Mutating a nanobody against the chaperone ClpB

The target is the ATP-dependent chaperone ClpB from Thermaceae, and the sequence used here may be just one domain of it. The site is mostly loops, with a little strand and helix, and it mixes leucines and prolines with charged side chains.

Target sequence: MEHLDSPLYYLGRYEEPILLRNLEGSPALIYTDSQGAQHLQRLTPELADLQTFQAVQWREKEELLKALLLRGIEVYALDFAPGQRLRLHAVRAALAYVQSHKTQNACL

Starting nanobody (VHH, 121 residues): QVQLVESGGALVQPGGSLRLSCAASGFTVRNYSIRWYRQAPGKEREWVAGIEGDGSKKSYEDSVKGRFTISRDDARNTVYLQMNSLKPEDTAVYYCAKFEIDDDLFLIDYWGQGTQVTVSS

Predicted starting complex, target first:
Amino acid sequence: MEHLDSPLYYLGRYEEPILLRNLEGSPALIYTDSQGAQHLQRLTPELADLQTFQAVQWREKEELLKALLLRGIEVYALDFAPGQRLRLHAVRAALAYVQSHKTQNACL
Amino acid sequence: QVQLVESGGALVQPGGSLRLSCAASGFTVRNYSIRWYRQAPGKEREWVAGIEGDGSKKSYEDSVKGRFTISRDDARNTVYLQMNSLKPEDTAVYYCAKFEIDDDLFLIDYWGQGTQVTVSS
């Protein structure tokens, strides 16, 4: 879960990430580096009009993960590149991690 | 039903040439970007080349620039990969792929079955 200690990036519209339909669970595509998201966009001209968004603060990460759950999305793929092995994470486990760290920071 | 079928893979000697074909059905290739990927044994699949739907832009992975040429025949609904000056490191299964994104932000990927290219003395 250490990737959650750093900013998250995603391609999308209206602060909603793109999803990968061809897999069970339709994982949201999340990146640890904005360059990875932009690289996918450069290789995939169909994505040219999408924007790169970020979730930096614990609150923003929590909002992203809760929004995924509201859409029925239970997994995200970390640093997806077409044709490569997926790095899947459970949205509920990530949300629990973010919430525990947000609570610790509030006590400071 | 969207389908991509690769053909033309063969055993060739180093320095040789091959032309791969990607025959598409269920959509018109001129309206979509088509990409070639390859996967060597024990390695992850890697991007090789792409052609945009209007044919105006072609792009290549650095190791194949100047040796490989992507092209399209709209009348045959087919994309080609001309491979020249082949090297042993070009040995792989070659796949063509198409991507699309719908209004709900689902990325949909379509792949062919692949065609084997072997470059060996």

All structures and outcomes here are computed predictions, and none comes from an experiment. Residues are numbered sequentially along each chain, not by an antibody scheme. Mutations are always in the binder, and each trial is made in and compared with the working design, meaning the best one so far.

Trial 1 is S33W in CDR1. The starting nanobody cannot be placed reliably on the target, so S33 has no contacts to describe. In this binder, S33W is predicted to boost binding, and it enters the working design. W33 rests against target P45 and E46. Aromatic rings stack well on proline, which may help the binder settle into one position.

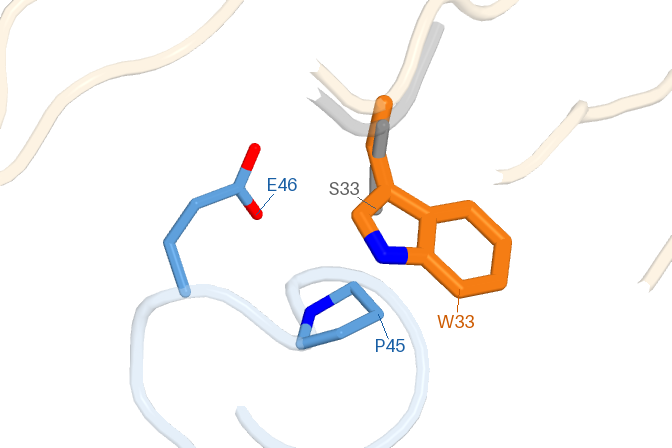
S33W beside target P45 and E46, with the old side chain in gray, the new one in orange and target residues in blue. In every panel, a dashed line is a polar contact in that particular model; the text follows the consensus of the predictions, so the two can differ.

Trial 2 is L107W in CDR3. L107 makes backbone-to-backbone hydrogen bonds with target L19 and R21 and packs against target L20. The variant's predicted affinity sinks far below the working design's. No dependable pose remains, so I can only infer that the indole is too bulky to let the two backbones pair.

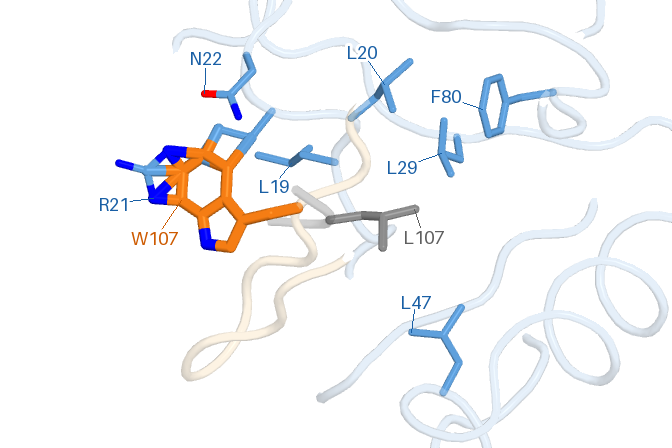
L107W with target L19, L20, R21 and F80.

Trial 3 is F106M, replacing a ring that lies against target L19, R21 and S26. Introduced into the working design, it produces a loss in modelled binding. The binder's placement becomes uncertain. Methionine is hydrophobic too, but its flexible chain may brace the loop less well.

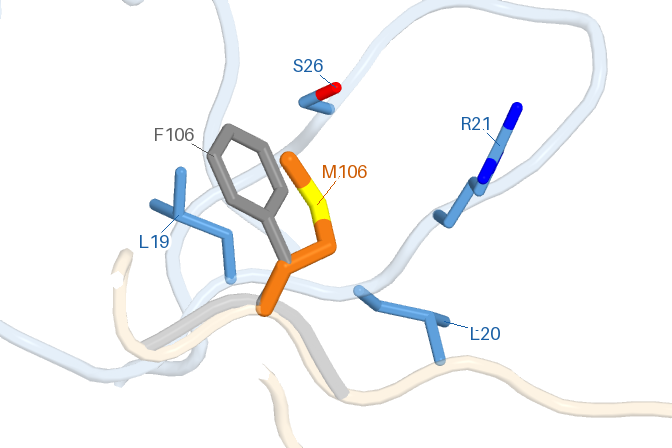
F106M with target L19, L20, R21 and S26.

Trial 4 combines F106V and L107E, changing two residues that run along target L19 to R21. The pair is predicted to reduce binding sharply, and no clear pose emerges. A carboxylate facing target L20 would plausibly be costly, although the smaller valine could share the blame.

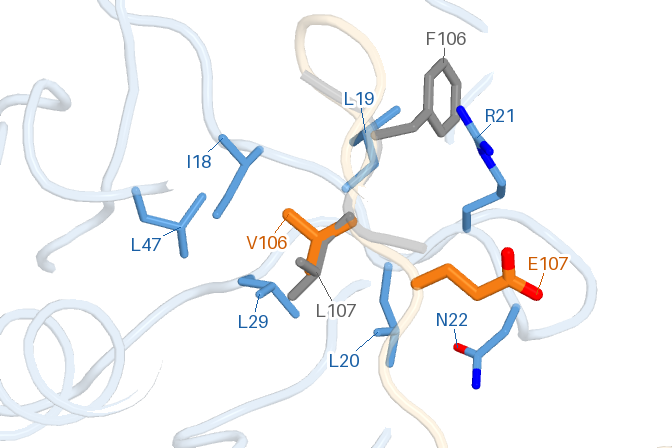
F106V and L107E with target I18, L19, L20 and R21.

Trial 5 is L105W. L105 touches target G12, R13, E16 and I18, and its backbone hydrogen-bonds to that of target L19. Computed affinity falls far below the working design's. The variant has no settled position on the target, perhaps because this part of the loop lacks room for tryptophan.

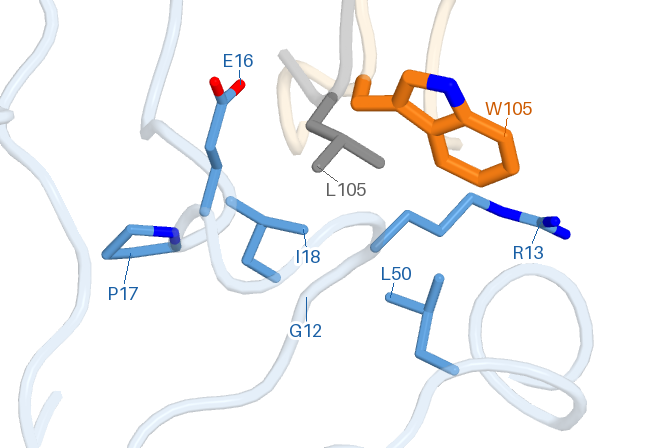
L105W with target G12, R13, E16 and I18.

Trial 6 is L107F, at the leucine that sits on target L20 between its backbone bonds to L19 and R21. It produces a large loss in predicted binding, again without a reliable pose. Since phenylalanine and tryptophan both fare badly, hydrophobicity alone seems insufficient, and leucine's size and shape probably matter.

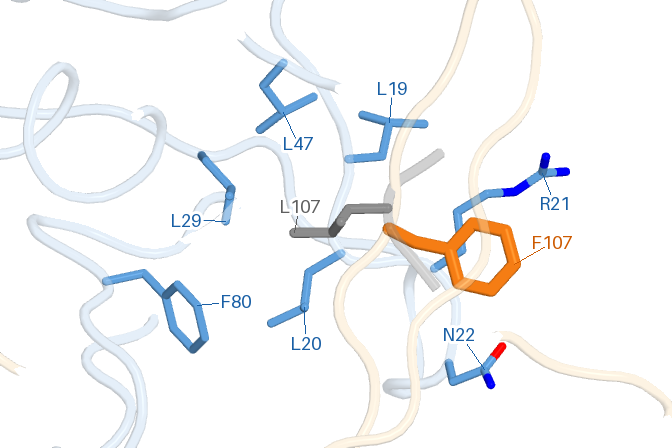
L107F with target L19, L20, R21 and F80.

Trial 7 is L105V, shortening the side chain that reaches target G12, R13, E16 and I18. The mutation is expected to reduce binding. The complex is too uncertain to read contacts from, but valine branches right beside the backbone and may fit this spot awkwardly.

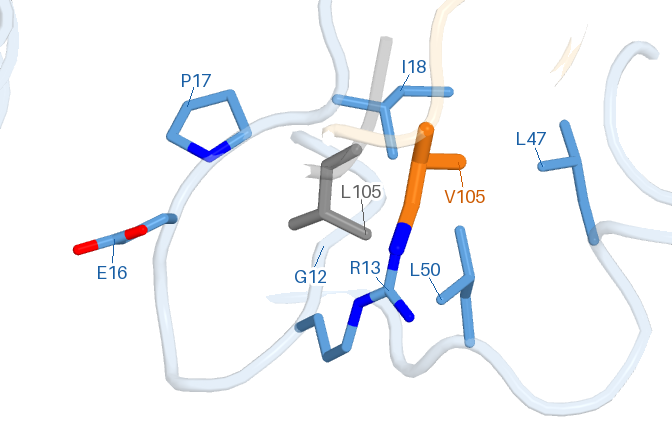
L105V with target G12, R13, E16 and I18.

Trial 8 pairs L105G with F106I. The old leucine covers target I18 and its surroundings, while the phenylalanine covers target L19, R21 and S26. Predicted affinity drops far below the working design's, and the pose is unresolved. Glycine removes packing and could loosen the loop, though this trial cannot separate the two mutations.

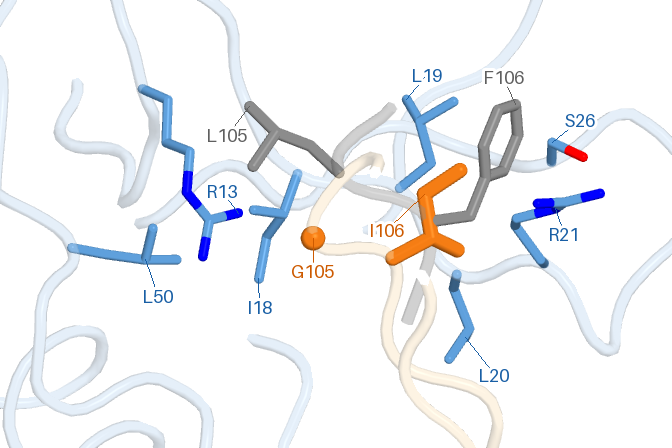
L105G and F106I with target R13, I18, L19, R21 and S26.

Trial 9 is F106Q with L107Y, again at the residues lining target L19 to R21. Together they produce a loss in computed binding, with no trustworthy placement. Glutamine gives up hydrophobic surface and tyrosine puts another ring at 107, so either could be responsible.

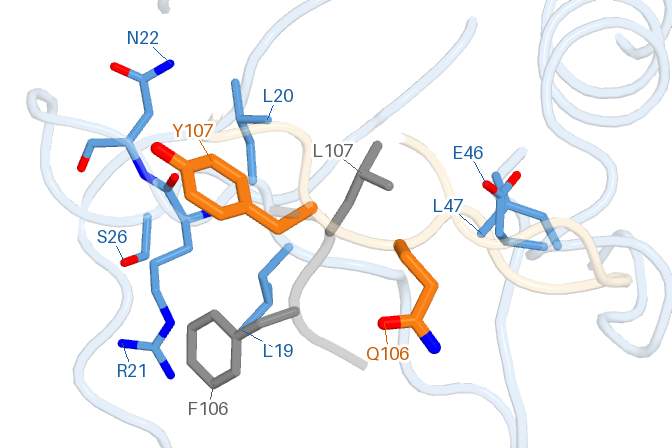
F106Q and L107Y, laid onto the earlier design's pose, with target L19, L20, R21 and S26.

Trial 10 is I101L in CDR3, where isoleucine contacts target I18, E46 and L47. The mutation is predicted to boost binding, and it joins S33W in the working design. L101 nestles against target L47 and L50. The two side chains are the same size, so moving the branch outward probably gives a better fit to these leucines.

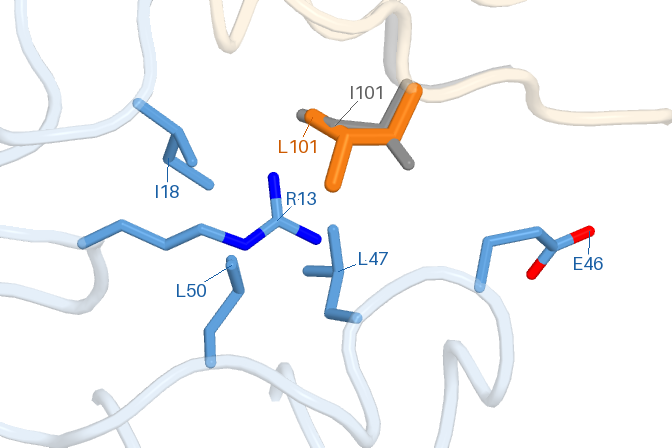
I101L with target I18, E46, L47 and L50.

Trial 11 combines L105N and D109E. At this point L105 touches target R13, E16 and I18 and pairs with the L19 backbone, while binder D109 hydrogen-bonds to target N22. The variant's predicted affinity rises far above the working design's, and both mutations are kept.

N105 retains the backbone bond and the contact with target I18, and adds a hydrogen bond to target R13. E109 leaves target N22 to lie against L20 and F80. Elsewhere, binder D102 gains a salt bridge with target R21, and binder L107 reaches target F80. An amide suits a neighbouring arginine, and glutamate's extra methylene offers more packing surface, so either mutation or both may drive the gain.

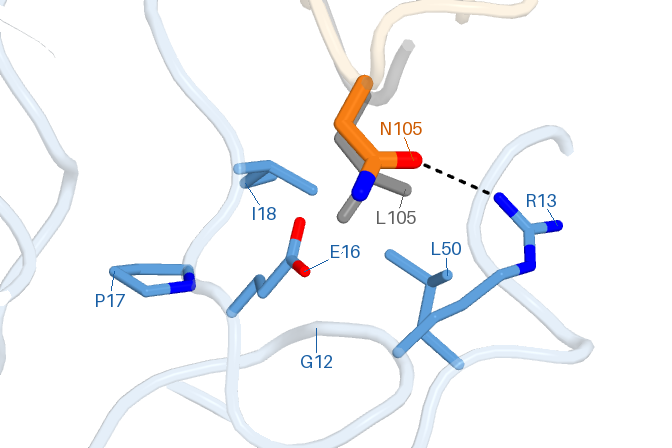
L105N with target R13, E16 and I18.

Trial 12 is the reversion L101I, at a leucine now touching target I18, L47 and L50. It produces essentially no net change in predicted binding, so L101 stays. Isoleucine holds target I18 and L47 but misses L50. Leucine's earlier advantage apparently depends on the rest of the loop.

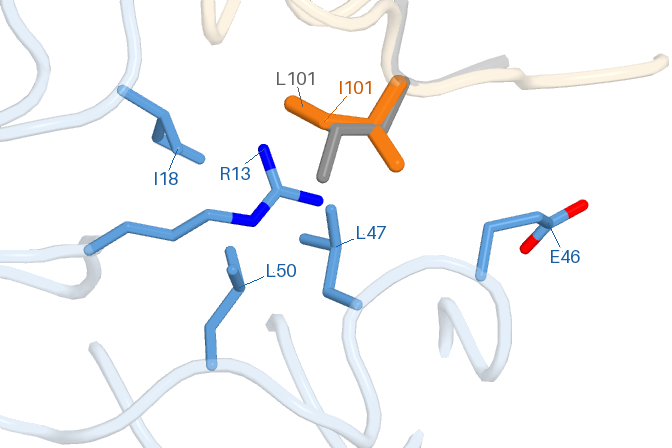
L101I with target I18, L47 and L50.

Trial 13 is E52R with I108Y. E52, in CDR2, has no consistent target contact, and I108 leans on target R21. The pair does not appreciably alter modelled binding and is not kept. R52 finds no steady partner either, and Y108 still meets target R21. Binder N105 gains a hydrogen bond to the target E16 backbone, while the D102 salt bridge and the contact between L107 and target F80 disappear. These changes may roughly cancel.

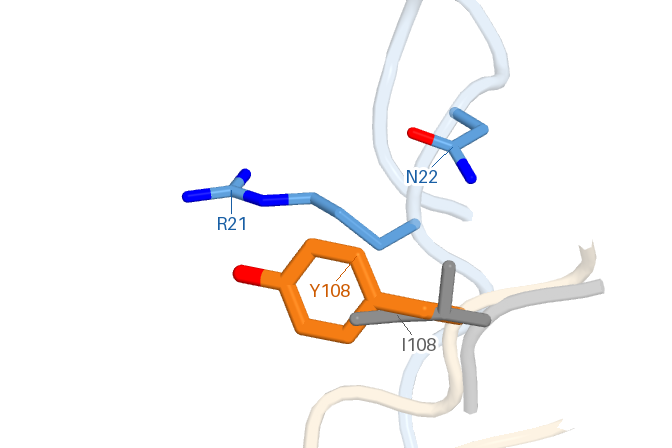
I108Y with target R21 and N22.

Trial 14 is W33Q with L101V. W33 sits on target P45, and L101 on target I18, L47 and L50. Computed affinity sinks far below the working design's. Q33 still touches the proline, but V101 reaches only target L47. Underfilling that hydrophobic patch is a likely cause, although a cost from Q33 cannot be excluded.

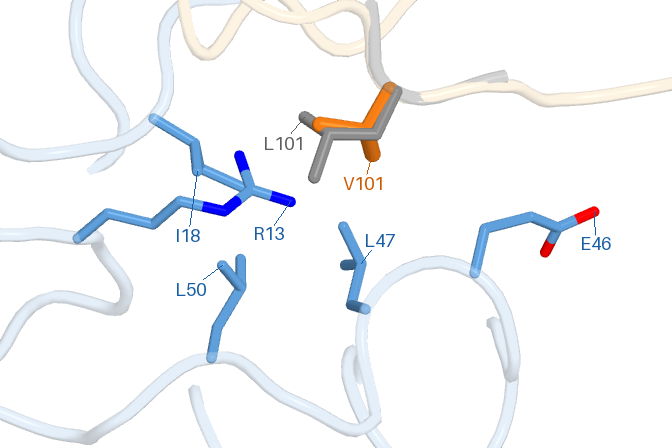
L101V with target I18, L47 and L50.

Trial 15 is F99Y with E109F, both in CDR3. F99 contacts target T44 and P82, and E109 contacts target L20 and F80. The pair produces a large loss in predicted binding and leaves no credible pose. The added hydroxyl or the new ring might crowd the interface, but there are no contacts to tell which.

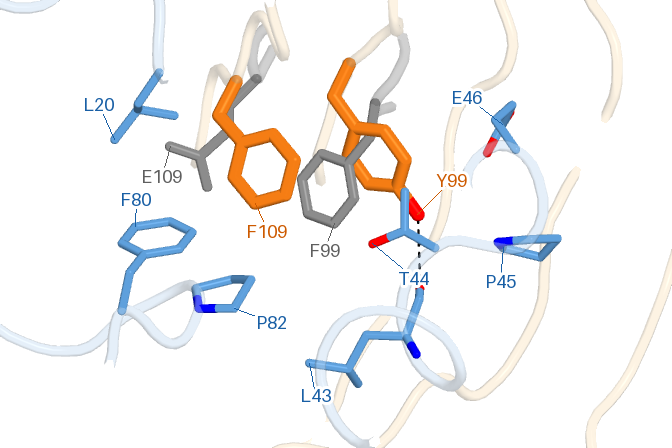
F99Y and E109F with target L20, T44, F80 and P82.

Trial 16 combines the reversion W33S with F106I. W33 touches target P45, and F106 touches target L19 and R21. In this binder, the pair is predicted to boost binding, and both are carried forward.

S33 still meets target P45, now joined by binder E52, and I106 contacts target L20 as well as L19 and R21. Binder D102 loses its salt bridge and N105 its packing against target I18, so neither contact looks essential. Isoleucine favors an extended backbone and may suit this paired stretch, though its effect is not isolated. If so, the loss in trial 8 would reflect the glycine or the earlier background. Tryptophan at 33 seems dispensable with this CDR3.

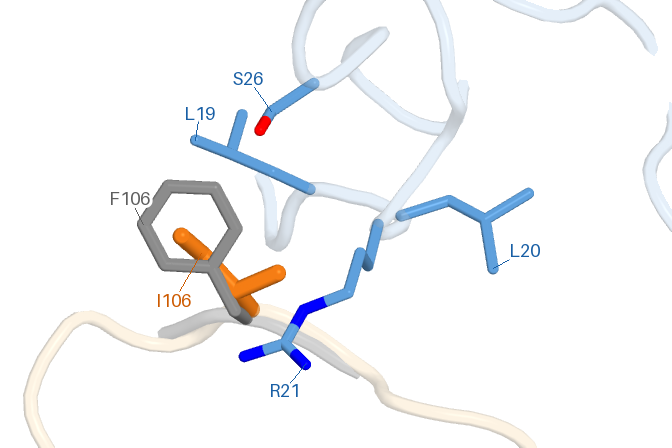
F106I with target L19, L20, R21 and S26.

Trial 17 is I108Y alone, replacing the isoleucine that rests on target R21. The variant's predicted affinity falls below the working design's. Y108 keeps that contact and binder E109 gains a hydrogen bond to target N22, so the contacts do not explain the loss.

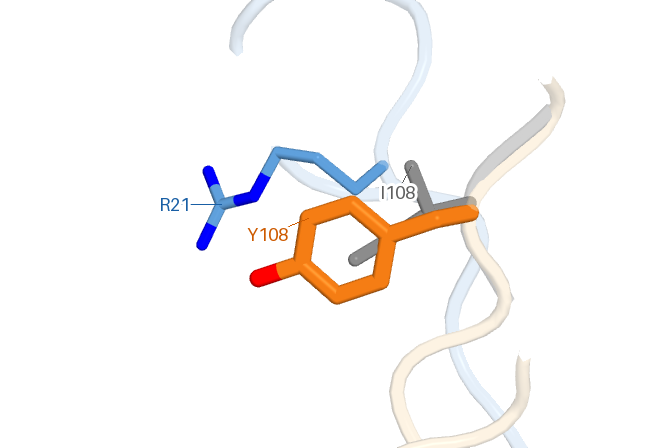
I108Y with target R21.

Trial 18 is R35K with N105S. R35, in CDR1, forms a salt bridge with target E46, and N105 bonds backbone to backbone with target L19. The mutations produce a large loss in modelled binding. K35 keeps the salt bridge, while S105 touches target L19 without the hydrogen bond. Weaker backbone pairing is a plausible reason, and lysine may also hold the glutamate less well than arginine's forked head does.

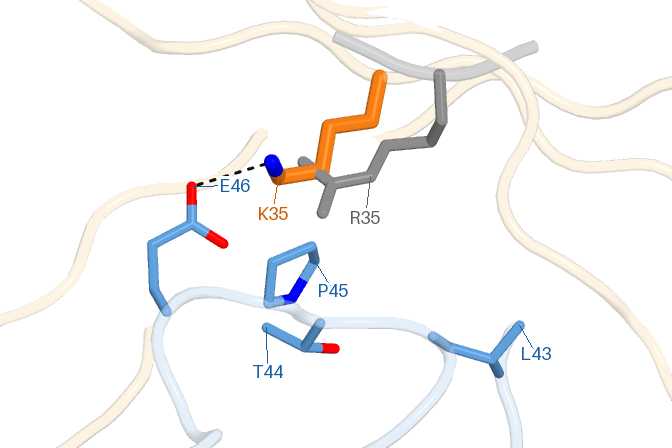
R35K with target L43, T44, P45 and E46.

Trial 19 is S56G, at a CDR2 serine with no persistent target contact. It leaves predicted binding about the same, and S56 stays. Glycine does not engage the target either, as one would expect away from the interface.

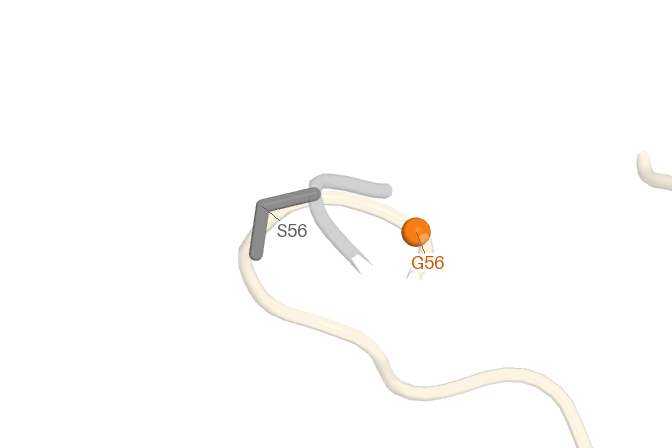
S56G, with no target residue close enough to draw.

The best design overall is the one from trial 16. It differs from the start by I101L, L105N, F106I and D109E, all in CDR3, with position 33 back at serine. It is predicted to bind far better than the starting nanobody, and its interface is modelled with confidence.

Final sequence: QVQLVESGGALVQPGGSLRLSCAASGFTVRNYSIRWYRQAPGKEREWVAGIEGDGSKKSYEDSVKGRFTISRDDARNTVYLQMNSLKPEDTAVYYCAKFELDDDNILIEYWGQGTQVTVSS

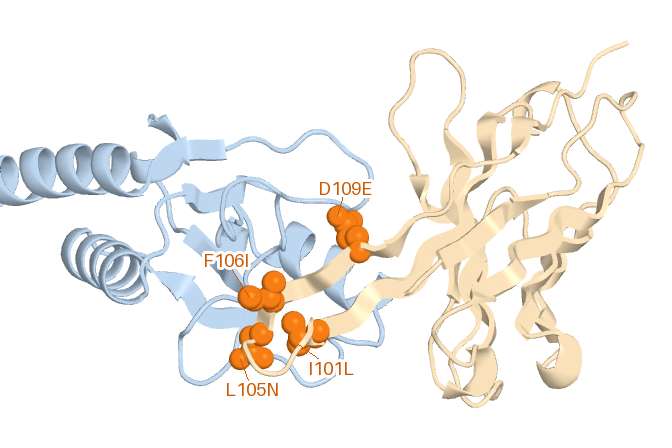
The whole final complex, with the target in pale blue, the binder in pale orange and side chains that differ from the start as orange spheres.

So what does this target want? The predictions favor a CDR3 that pairs its backbone with target L19 and R21 through binder positions 105 and 107. They favor leucine at 107, against target L20 and F80, and a fairly rigid hydrophobic residue at 106, either isoleucine or phenylalanine. Asparagine at 105 and glutamate at 109 are supported as a pair. Position 101 does best with leucine, or isoleucine once that pair is present, to cover the patch around target I18 and L47.

Around that core, the favored design keeps R35 on target E46, F99 on target T44 and P82, I108 on target R21, and S33 and E52 on target P45. Binder framework residues Y37, E44, R45 and W111 meet target P82 to Q84, and binder W47 meets target L43, though none of these is varied here.

The predictions argue against aromatic residues at 107, tryptophan or valine at 105, methionine at 106 and tyrosine at 108. Glutamate at 107, glycine or serine at 105, valine at 101, lysine at 35, tyrosine at 99 and phenylalanine at 109 also look risky, but each appears only alongside a second mutation.